Side-chain substitutions in an antibody Fv designed against an Amphibacillus FeoA family protein

The most distinctive residue of the site was a phenylalanine in a loop of the target, a FeoA family protein from Amphibacillus. The binder was an antibody Fv whose heavy chain surrounded that ring. Nothing was measured in the laboratory: every structure and every outcome came from computational prediction.

Target sequence: MKLPNCQRGKNFRIINLPHDQMLSIFSIASGSIIKVLAKQPFKGPVLLQINRRKVAIGYDIAKQIIVEEVVGFGLS

Starting design: VH: EVQLVESGGGLVQPGGSLRLSCATSGYTFTDYTIHWMRQAPGKGLEWVAGIYPKDGEISHNQRFMDRFTISVDKSTSTAYMQMNSLRAEDTAVYYCARAYVGKGARGFGGLDVWGQGTLVTVSS VL: DIQMTQSPSSLSASVGDRVTITCRASQDVYNYLNWYQQKPGKAPKLLIYYADRLQSGVPSRFSGSGSGTDYTLTISSLQPEDFATYYCQQDSTSEWTFGQGTKVEIK

In silico complex, binder last:
């Protein structure tokens, strides 16, 4: 599913994402586990928790991120 | 000068309908969302719904979504709220206001310009 | 939806007093919180957005602070024109909510 469509408070694994300098700086990559903390309506930012950091992702980038829901943290 | 002007309020019987208008001027209509709030006499503010004129996206207070419908007309820079099946508890001053849409990592900048309000009275 | 509870519901203060109004959210709102002033018979006026950012044209005696679920509006030295009702409002989710209001009255 696309990141902006994710339910607040759930955990997700990133499946696919665009090449973006900000995503690279925060080490956001395929396989990363994220939690959706907040989503502003009207194509506003999506606020994520990744590790101990909170990162706001603008809608134009967020809509290009594909994720799947994680129920409990899986070990790999 | 940025202005929002509500109109269409009045006295209506329970079960009746009204359409409120929010005429806007002095800014680019599609750069801001438009929101409706209400305030019953002597009570606090309550958010009713919002719309983004650029793409027509709507967000609602679930308490009202079955009876109140919002829309925009981009050609006249005007927002509307159709209120149906009105009840005495819907008696309030209704305001429209705008909020800036930040497209990057920024959020909204609050409801920065409000209209003067229009009174809706629902009584038998 | 997210419930917003203001404290106190009303207060009496004198010109020159420091006034503090608090707003508690039922969930984290991540600083997506705004403050408004409303005088009787008038539309609300935006004071503070994104928890601590002062809106253009608002006097510097107004300030916002807080994070998580707890936010504060402070008036450093109350002026005669500041007697009004104050509202917090969150825009962190698709359903926006206001606090119940805090009335600031002349002592």
């Amino acid at each position: 599913m696309k990141l902006p469509n994710c339910q607040r408070g759930k955990n997700f694994r990133i499946i696919n994402l665009p090449h973006d300098q900000m995503l690279s700086i925060f080490s956001i990559a395929s396989g990363s586990i994220i939690k959706v903390l907040a989503k502003q309506p009207f194509k506003g930012p999506v606020l994520l928790q990744i590790n101990r950091r909170k990162v706001a992702i603008g809608y134009d980038i967020a809509k290009q991120i594909i994720v799947e829901e994680v129920v409990g943290f899986g070990l790999s | 000068e940025v202005q929002l002007v509500e109109s269409g309020g009045g006295l209506v019987q329970p079960g009746g309908s009204l359409r409120l208008s929010c005429a806007t001027s002095g800014y680019t209509f599609t750069d801001y969302t438009i929101h409706w709030m209400r305030q019953a006499p002597g009570k606090g503010l309550e958010w009713v719904a919002g719309i983004y004129p650029k793409d027509g996206e709507i967000s609602h207070n679930q308490r009202f979504m079955d009876r109140f419908t919002i829309s925009v007309d981009k050609s006249t820079s005007t927002a509307y709220m159709q209120m149906n099946s009105l009840r005495a508890e819907d008696t309030a001053v209704y305001y429209c206001a705008r909020a800036y849409v930040g497209k990057g990592a920024r959020g909204f900048g609050g409801l920065d310009v409000w209209g003067q309000g229009t009174l809706v009275t629902v009584s038998s | 939806d997210i419930q917003m509870t203001q404290s106190p519901s009303s207060l009496s203060a004198s010109v020159g007093d420091r006034v503090t109004i608090t707003c508690r959210a039922s969930q984290d709102v991540y600083n997506y919180l705004n403050w408004y002033q409303q005088k009787p018979g008038k539309a609300p006026k935006l004071l503070i957005y994104y928890a601590d950012r002062l809106q253009s044209g608002v006097p510097s005696r107004f300030s916002g602070s807080g994070s998580g679920t707890d936010y504060t509006l402070t008036i450093s030295s109350l002026q005669p024109e500041d007697f009004a009702t104050y509202y917090c409002q969150q825009d962190s989710t698709s359903e926006w909510t206001f606090g119940q209001g805090t009335k600031v009255e002349i002592k």

Binder residues carry the prefix H: (heavy) or L: (light) and are numbered sequentially along each chain; target residues have no prefix. At the start, Phe42 lay among H:Thr33, H:His35, H:Tyr52, H:Glu57, H:Ser59 and H:Phe108, and Lys43 formed salt bridges with H:Asp55 and H:Glu57. The light chain met Arg8, Leu47 and part of the stretch from Leu37 to Pro41. Each design was made from, and compared with, the best so far, here called the incumbent.

(1) The H:Thr33Arg design, in CDR-H1, was built from the starting Fv and was predicted to be the weaker binder. The threonine had rested against Phe42, whereas with arginine the complex could not be placed reliably. A long, charged side chain probably fitted poorly beside the enclosed ring. The starting design remained the incumbent.

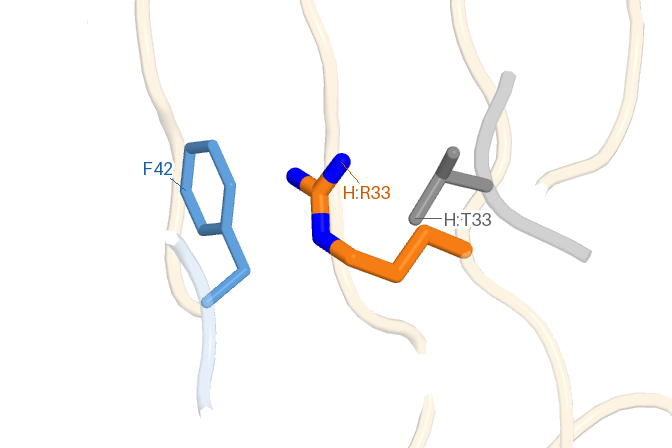
H:Thr33Arg beside target Phe42, with the old side chain in gray, the new one in orange and target residues in blue. Each close-up shows one of several predicted models, with close polar atoms joined by dashes; a bond that most other predictions lack is treated as absent in the text.

(2) With L:Ser92Lys and L:Thr93Asp together in CDR-L3, the Fv was predicted to bind better. The aspartate kept the threonine's contact with Arg8, and added a salt bridge to it and a hydrogen bond to the Lys39 backbone. The lysine settled against Ala38, which serine had only grazed, although it brought a like charge near Arg8. Elsewhere, L:Tyr30 reached Lys54 and L:Asp28 lost its backbone hydrogen bond to Arg8. Charge pairing was a plausible source of the gain, but the two substitutions were not separated. Both were carried forward.

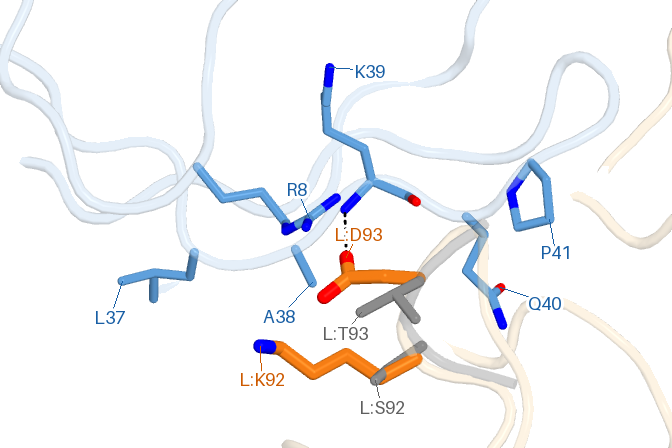
L:Ser92Lys and L:Thr93Asp with target Arg8 and Leu37 through Pro41.

(3) The computed affinity of the H:Ala105Gly design, in CDR-H3, came out about even with the incumbent's. Alanine had only brushed Ala56 in this background, and glycine brushed Pro45 and Ala56, so the methyl group apparently contributed little here. Alanine was retained.

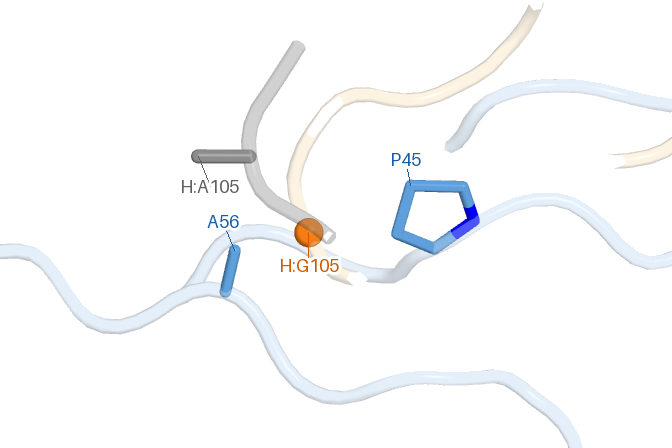
H:Ala105Gly with target Pro45 and Ala56.

(4) Against the incumbent, L:Asp93His lost on predicted affinity. No dependable binding arrangement emerged to show the new contacts. Histidine, bulkier and mostly neutral, would be a poor replacement for a carboxylate that had paired with Arg8 and bonded to the Lys39 backbone. Aspartate stayed.

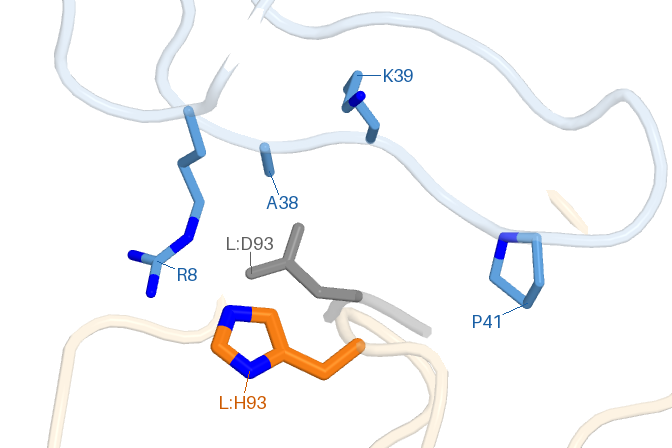
L:Asp93His with target Arg8, Ala38, Lys39 and Pro41.

(5) Under H:Gly107Lys, in CDR-H3, combined with L:Asp93Glu, predicted binding was roughly preserved. The glycine had skimmed Gln40 and Pro45, and the lysine found no consistent partner. Glutamate kept the Arg8 salt bridge but lost the close packing and the Lys39 hydrogen bond. This suggested that charge mattered most at L:93, although the two substitutions could have offset each other. Neither was adopted.

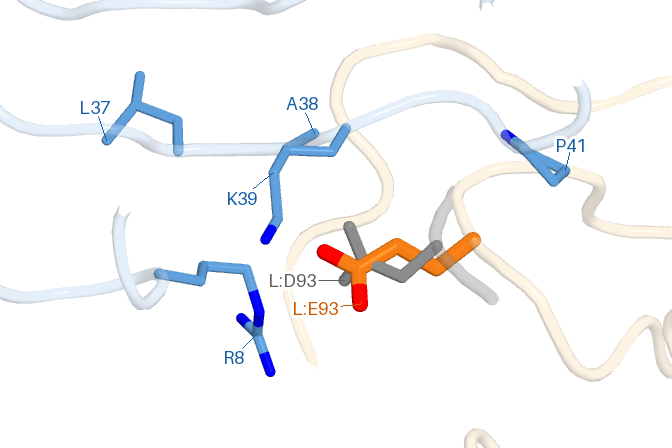
L:Asp93Glu with target Arg8, Leu37, Ala38, Lys39 and Pro41.

(6) For H:Gly104Ala in CDR-H3 with L:Tyr30Arg in CDR-L1, the computed verdict was a large loss. The complex no longer took up a trustworthy orientation. The tyrosine had covered Leu37, Leu47 and Lys54, a greasy patch with a positive edge that would suit an aromatic ring better than another cation. However, a methyl group at H:104, close to Pro45, might also have disturbed the loop. Both were discarded.

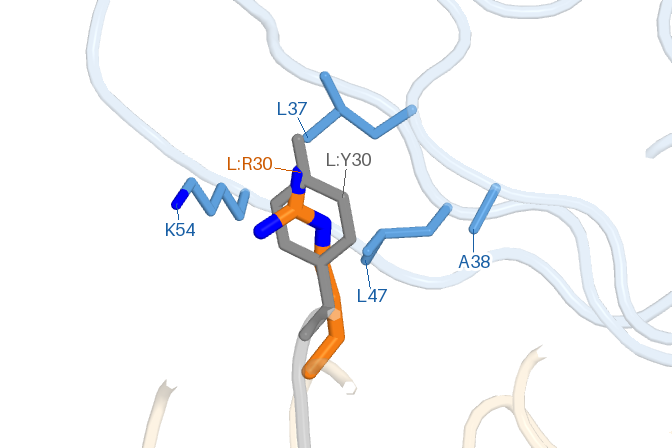
L:Tyr30Arg with target Leu37, Ala38, Leu47 and Lys54.

(7) Built from the incumbent, the H:Val101Leu design, in CDR-H3, was modelled as the stronger binder. Valine had made glancing contact with Phe42, and leucine did so with both Phe42 and Gly44. The clearer changes lay elsewhere: H:Ala105 closed onto Ala56, and L:Asp91 gained a further hydrogen bond to Gln40. The longer side chain may therefore have helped indirectly, by reseating the loops. This design became the incumbent.

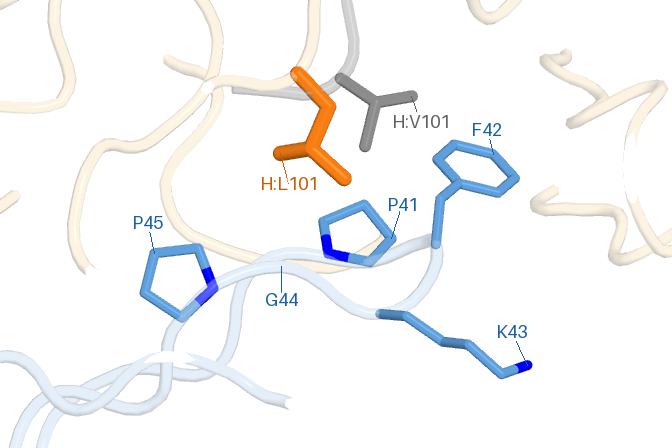
H:Val101Leu with target Pro41 through Pro45.

(8) With H:Gly104Asp and H:Phe108Ala, both in CDR-H3, the Fv was expected to bind worse. Alanine kept the backbone hydrogen bond to Gln40 but gave up the ring's packing against Gln40, Pro41 and Phe42. Aspartate stayed loosely near Pro45 and Gly58 and lost the glycine's light contact with Tyr59. The missing ring was the likelier cause, though it was not tested alone. The incumbent stood.

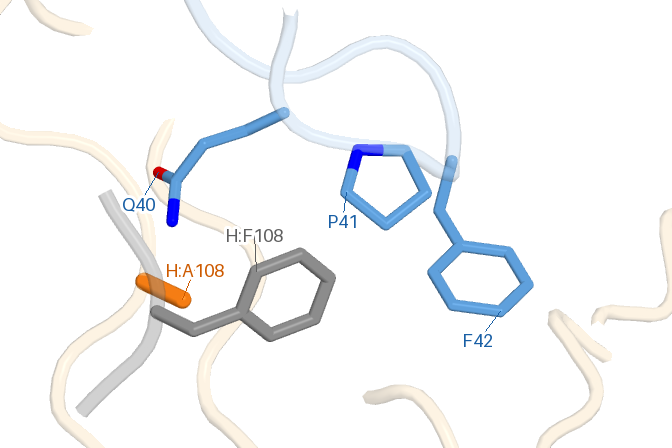
H:Phe108Ala with target Gln40, Pro41 and Phe42.

(9) The predicted affinity of the H:Phe108Tyr design came out behind the incumbent's. Tyrosine still bonded to Gln40 through its backbone and lay against Gln40 and Phe42, but it exchanged packing with Pro41 for a hydrogen bond to that residue's backbone. The new bond apparently did not repay the poorer nonpolar fit. Phenylalanine was kept.

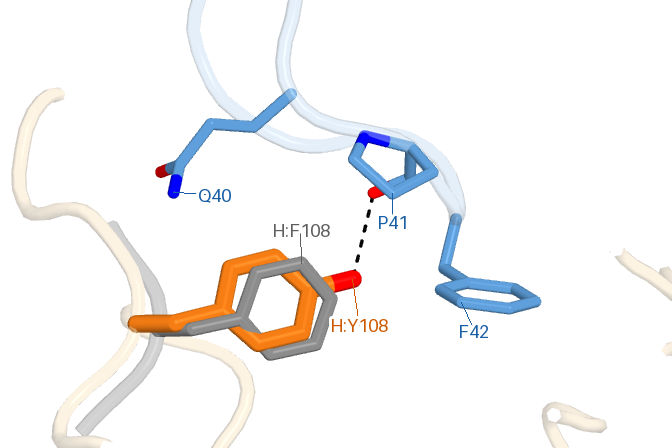
H:Phe108Tyr with target Gln40, Pro41 and Phe42.

(10) Against the incumbent, H:Leu101Ile with L:Asp93Thr lost heavily on modelled affinity, leaving no credible placement of the Fv. Threonine removed the charge that had paired with Arg8, and isoleucine restored a valine-like branch next to the backbone. Either could have hurt, but the starting design had bound in the model with threonine and valine here, so the contacts did not explain the full loss. Neither was kept.

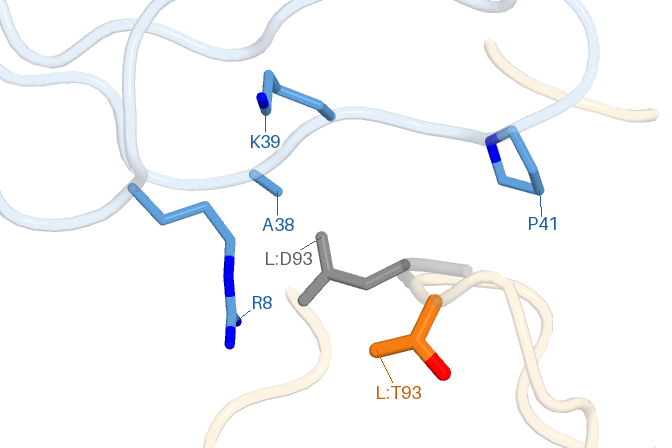
L:Asp93Thr with target Arg8, Ala38, Lys39 and Pro41.

(11) Under H:Gly107Leu together with L:Tyr32Thr, in CDR-L1, predicted binding was severely impaired. The position of the Fv became uncertain. Threonine was probably too short to replace the ring that had leaned on Gln40, while leucine added bulk near Gln40 and Pro45. Since lysine at H:107 had been tolerated in another pairing, the lost tyrosine was the more suspect, without being isolated. The incumbent was unchanged.

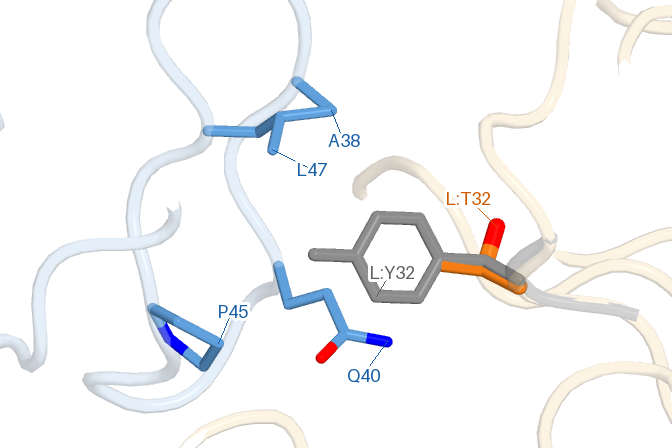
L:Tyr32Thr, laid onto the earlier design's pose, with target Ala38, Gln40, Pro45 and Leu47.

(12) For H:Ala105Gly, now in the H:Leu101 background, the computed verdict was a loss. Alanine had by this point been seated against Ala56, and glycine left only faint contacts with Pro45 and Ala56, although H:Leu101 closed onto Phe42. The contrast with design 3 suggested that the methyl group mattered once the loop held it against the target. Alanine remained.

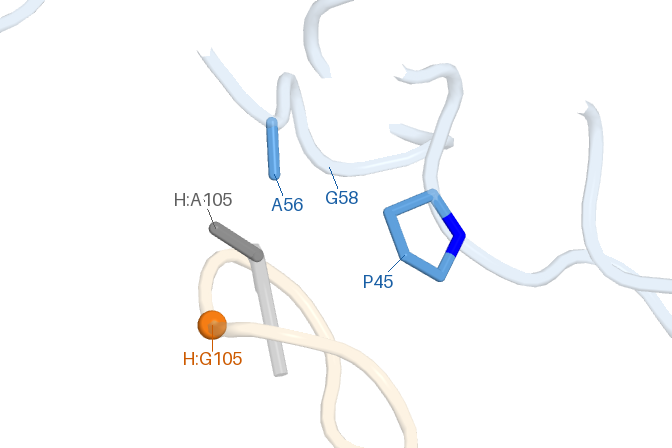
H:Ala105Gly with target Pro45, Ala56 and Gly58.

(13) The H:Gly107Pro design, built from the incumbent, was predicted to be the stronger binder. Proline skimmed Gln40 and Pro45 just as glycine had, so its own contacts did not explain the gain. It may have stiffened CDR-H3 in a useful conformation, and a backbone-to-backbone hydrogen bond did appear between L:Lys92 and Gln40. The substitution was carried forward.

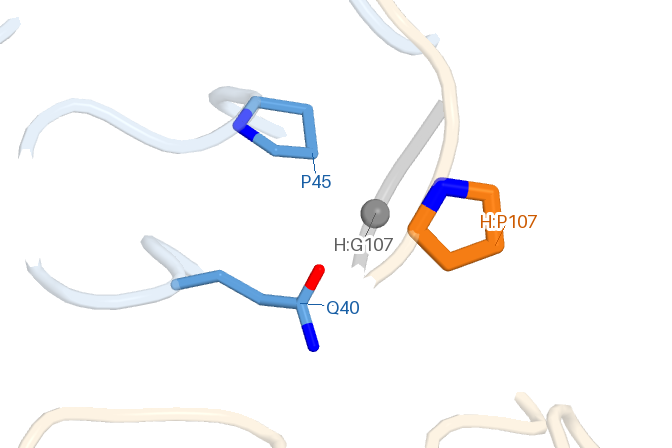
H:Gly107Pro with target Gln40 and Pro45.

(14) With H:Gly104Arg and H:Ala105Gly, the Fv was predicted to bind far worse. Arginine grazed only Gly58, where glycine had grazed Pro45, Gly58 and Tyr59. At H:105, firm contact with Ala56 gave way to slight contacts with Pro45 and Ala56 through Gly58. The bond between L:Lys92 and Gln40 also disappeared, suggesting a wider loosening. Both were rejected.

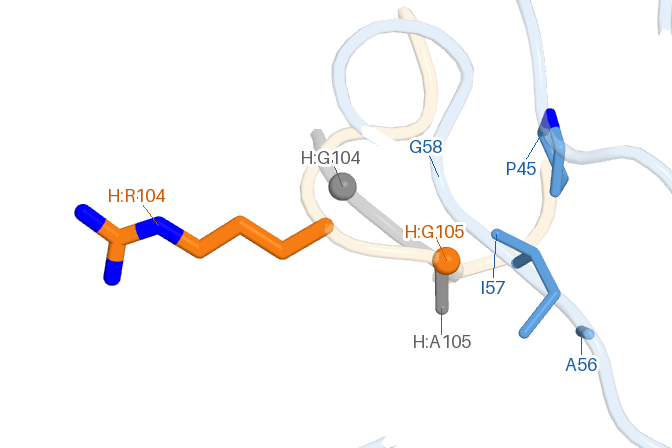
H:Gly104Arg and H:Ala105Gly with target Pro45, Ala56, Ile57 and Gly58.

(15) The computed affinity of H:Gly104Arg alone came out behind the incumbent's, though by less than in design 14. Arginine passed lightly over Pro45, Ile57, Gly58 and Tyr59 without a firm interaction. Glycine may have allowed a turn that side chains disfavored, and the milder loss implied that removing H:Ala105 had added to the earlier one. Glycine was retained.

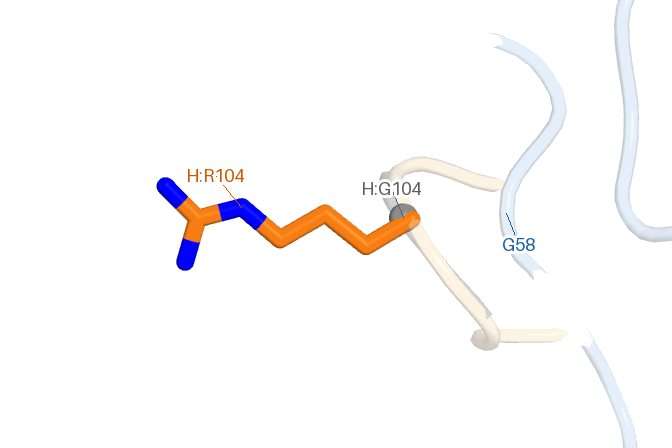
H:Gly104Arg beside target Gly58.

The best design overall was design 13, which carried H:Val101Leu, H:Gly107Pro, L:Ser92Lys and L:Thr93Asp. It was predicted to bind far better than the starting Fv, although its modelled interface was only moderately certain.

Final design: VH: EVQLVESGGGLVQPGGSLRLSCATSGYTFTDYTIHWMRQAPGKGLEWVAGIYPKDGEISHNQRFMDRFTISVDKSTSTAYMQMNSLRAEDTAVYYCARAYLGKGARPFGGLDVWGQGTLVTVSS VL: DIQMTQSPSSLSASVGDRVTITCRASQDVYNYLNWYQQKPGKAPKLLIYYADRLQSGVPSRFSGSGSGTDYTLTISSLQPEDFATYYCQQDKDSEWTFGQGTKVEIK

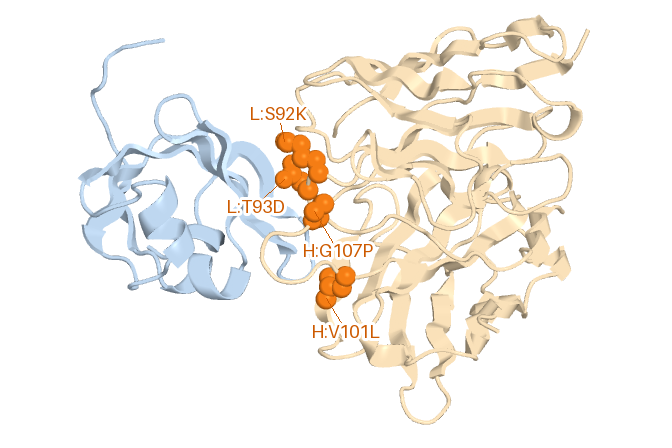
The final complex, with the target in pale blue, the binder in pale orange and the side chains that differ from the start as orange spheres.

The predictions favored a binder that enclosed Phe42 and followed the neighboring Gln40 and Pro41: phenylalanine at H:108, leucine at H:101 and the compact threonine at H:33. They favored an acid at L:93 opposite Arg8, a methyl group at H:105 against Ala56, and a CDR-H3 shaped by glycine at H:104 and proline at H:107. The tyrosines at L:30 and L:32 seemed worth keeping, though each was changed only in a pair. The acids facing Lys43 and the L:Asp91 bonds to Gln40 were part of the final interface but went untested. The predictions disfavored arginine at H:33 or H:104, a hydroxyl on the H:108 ring, and loss of the negative charge facing Arg8.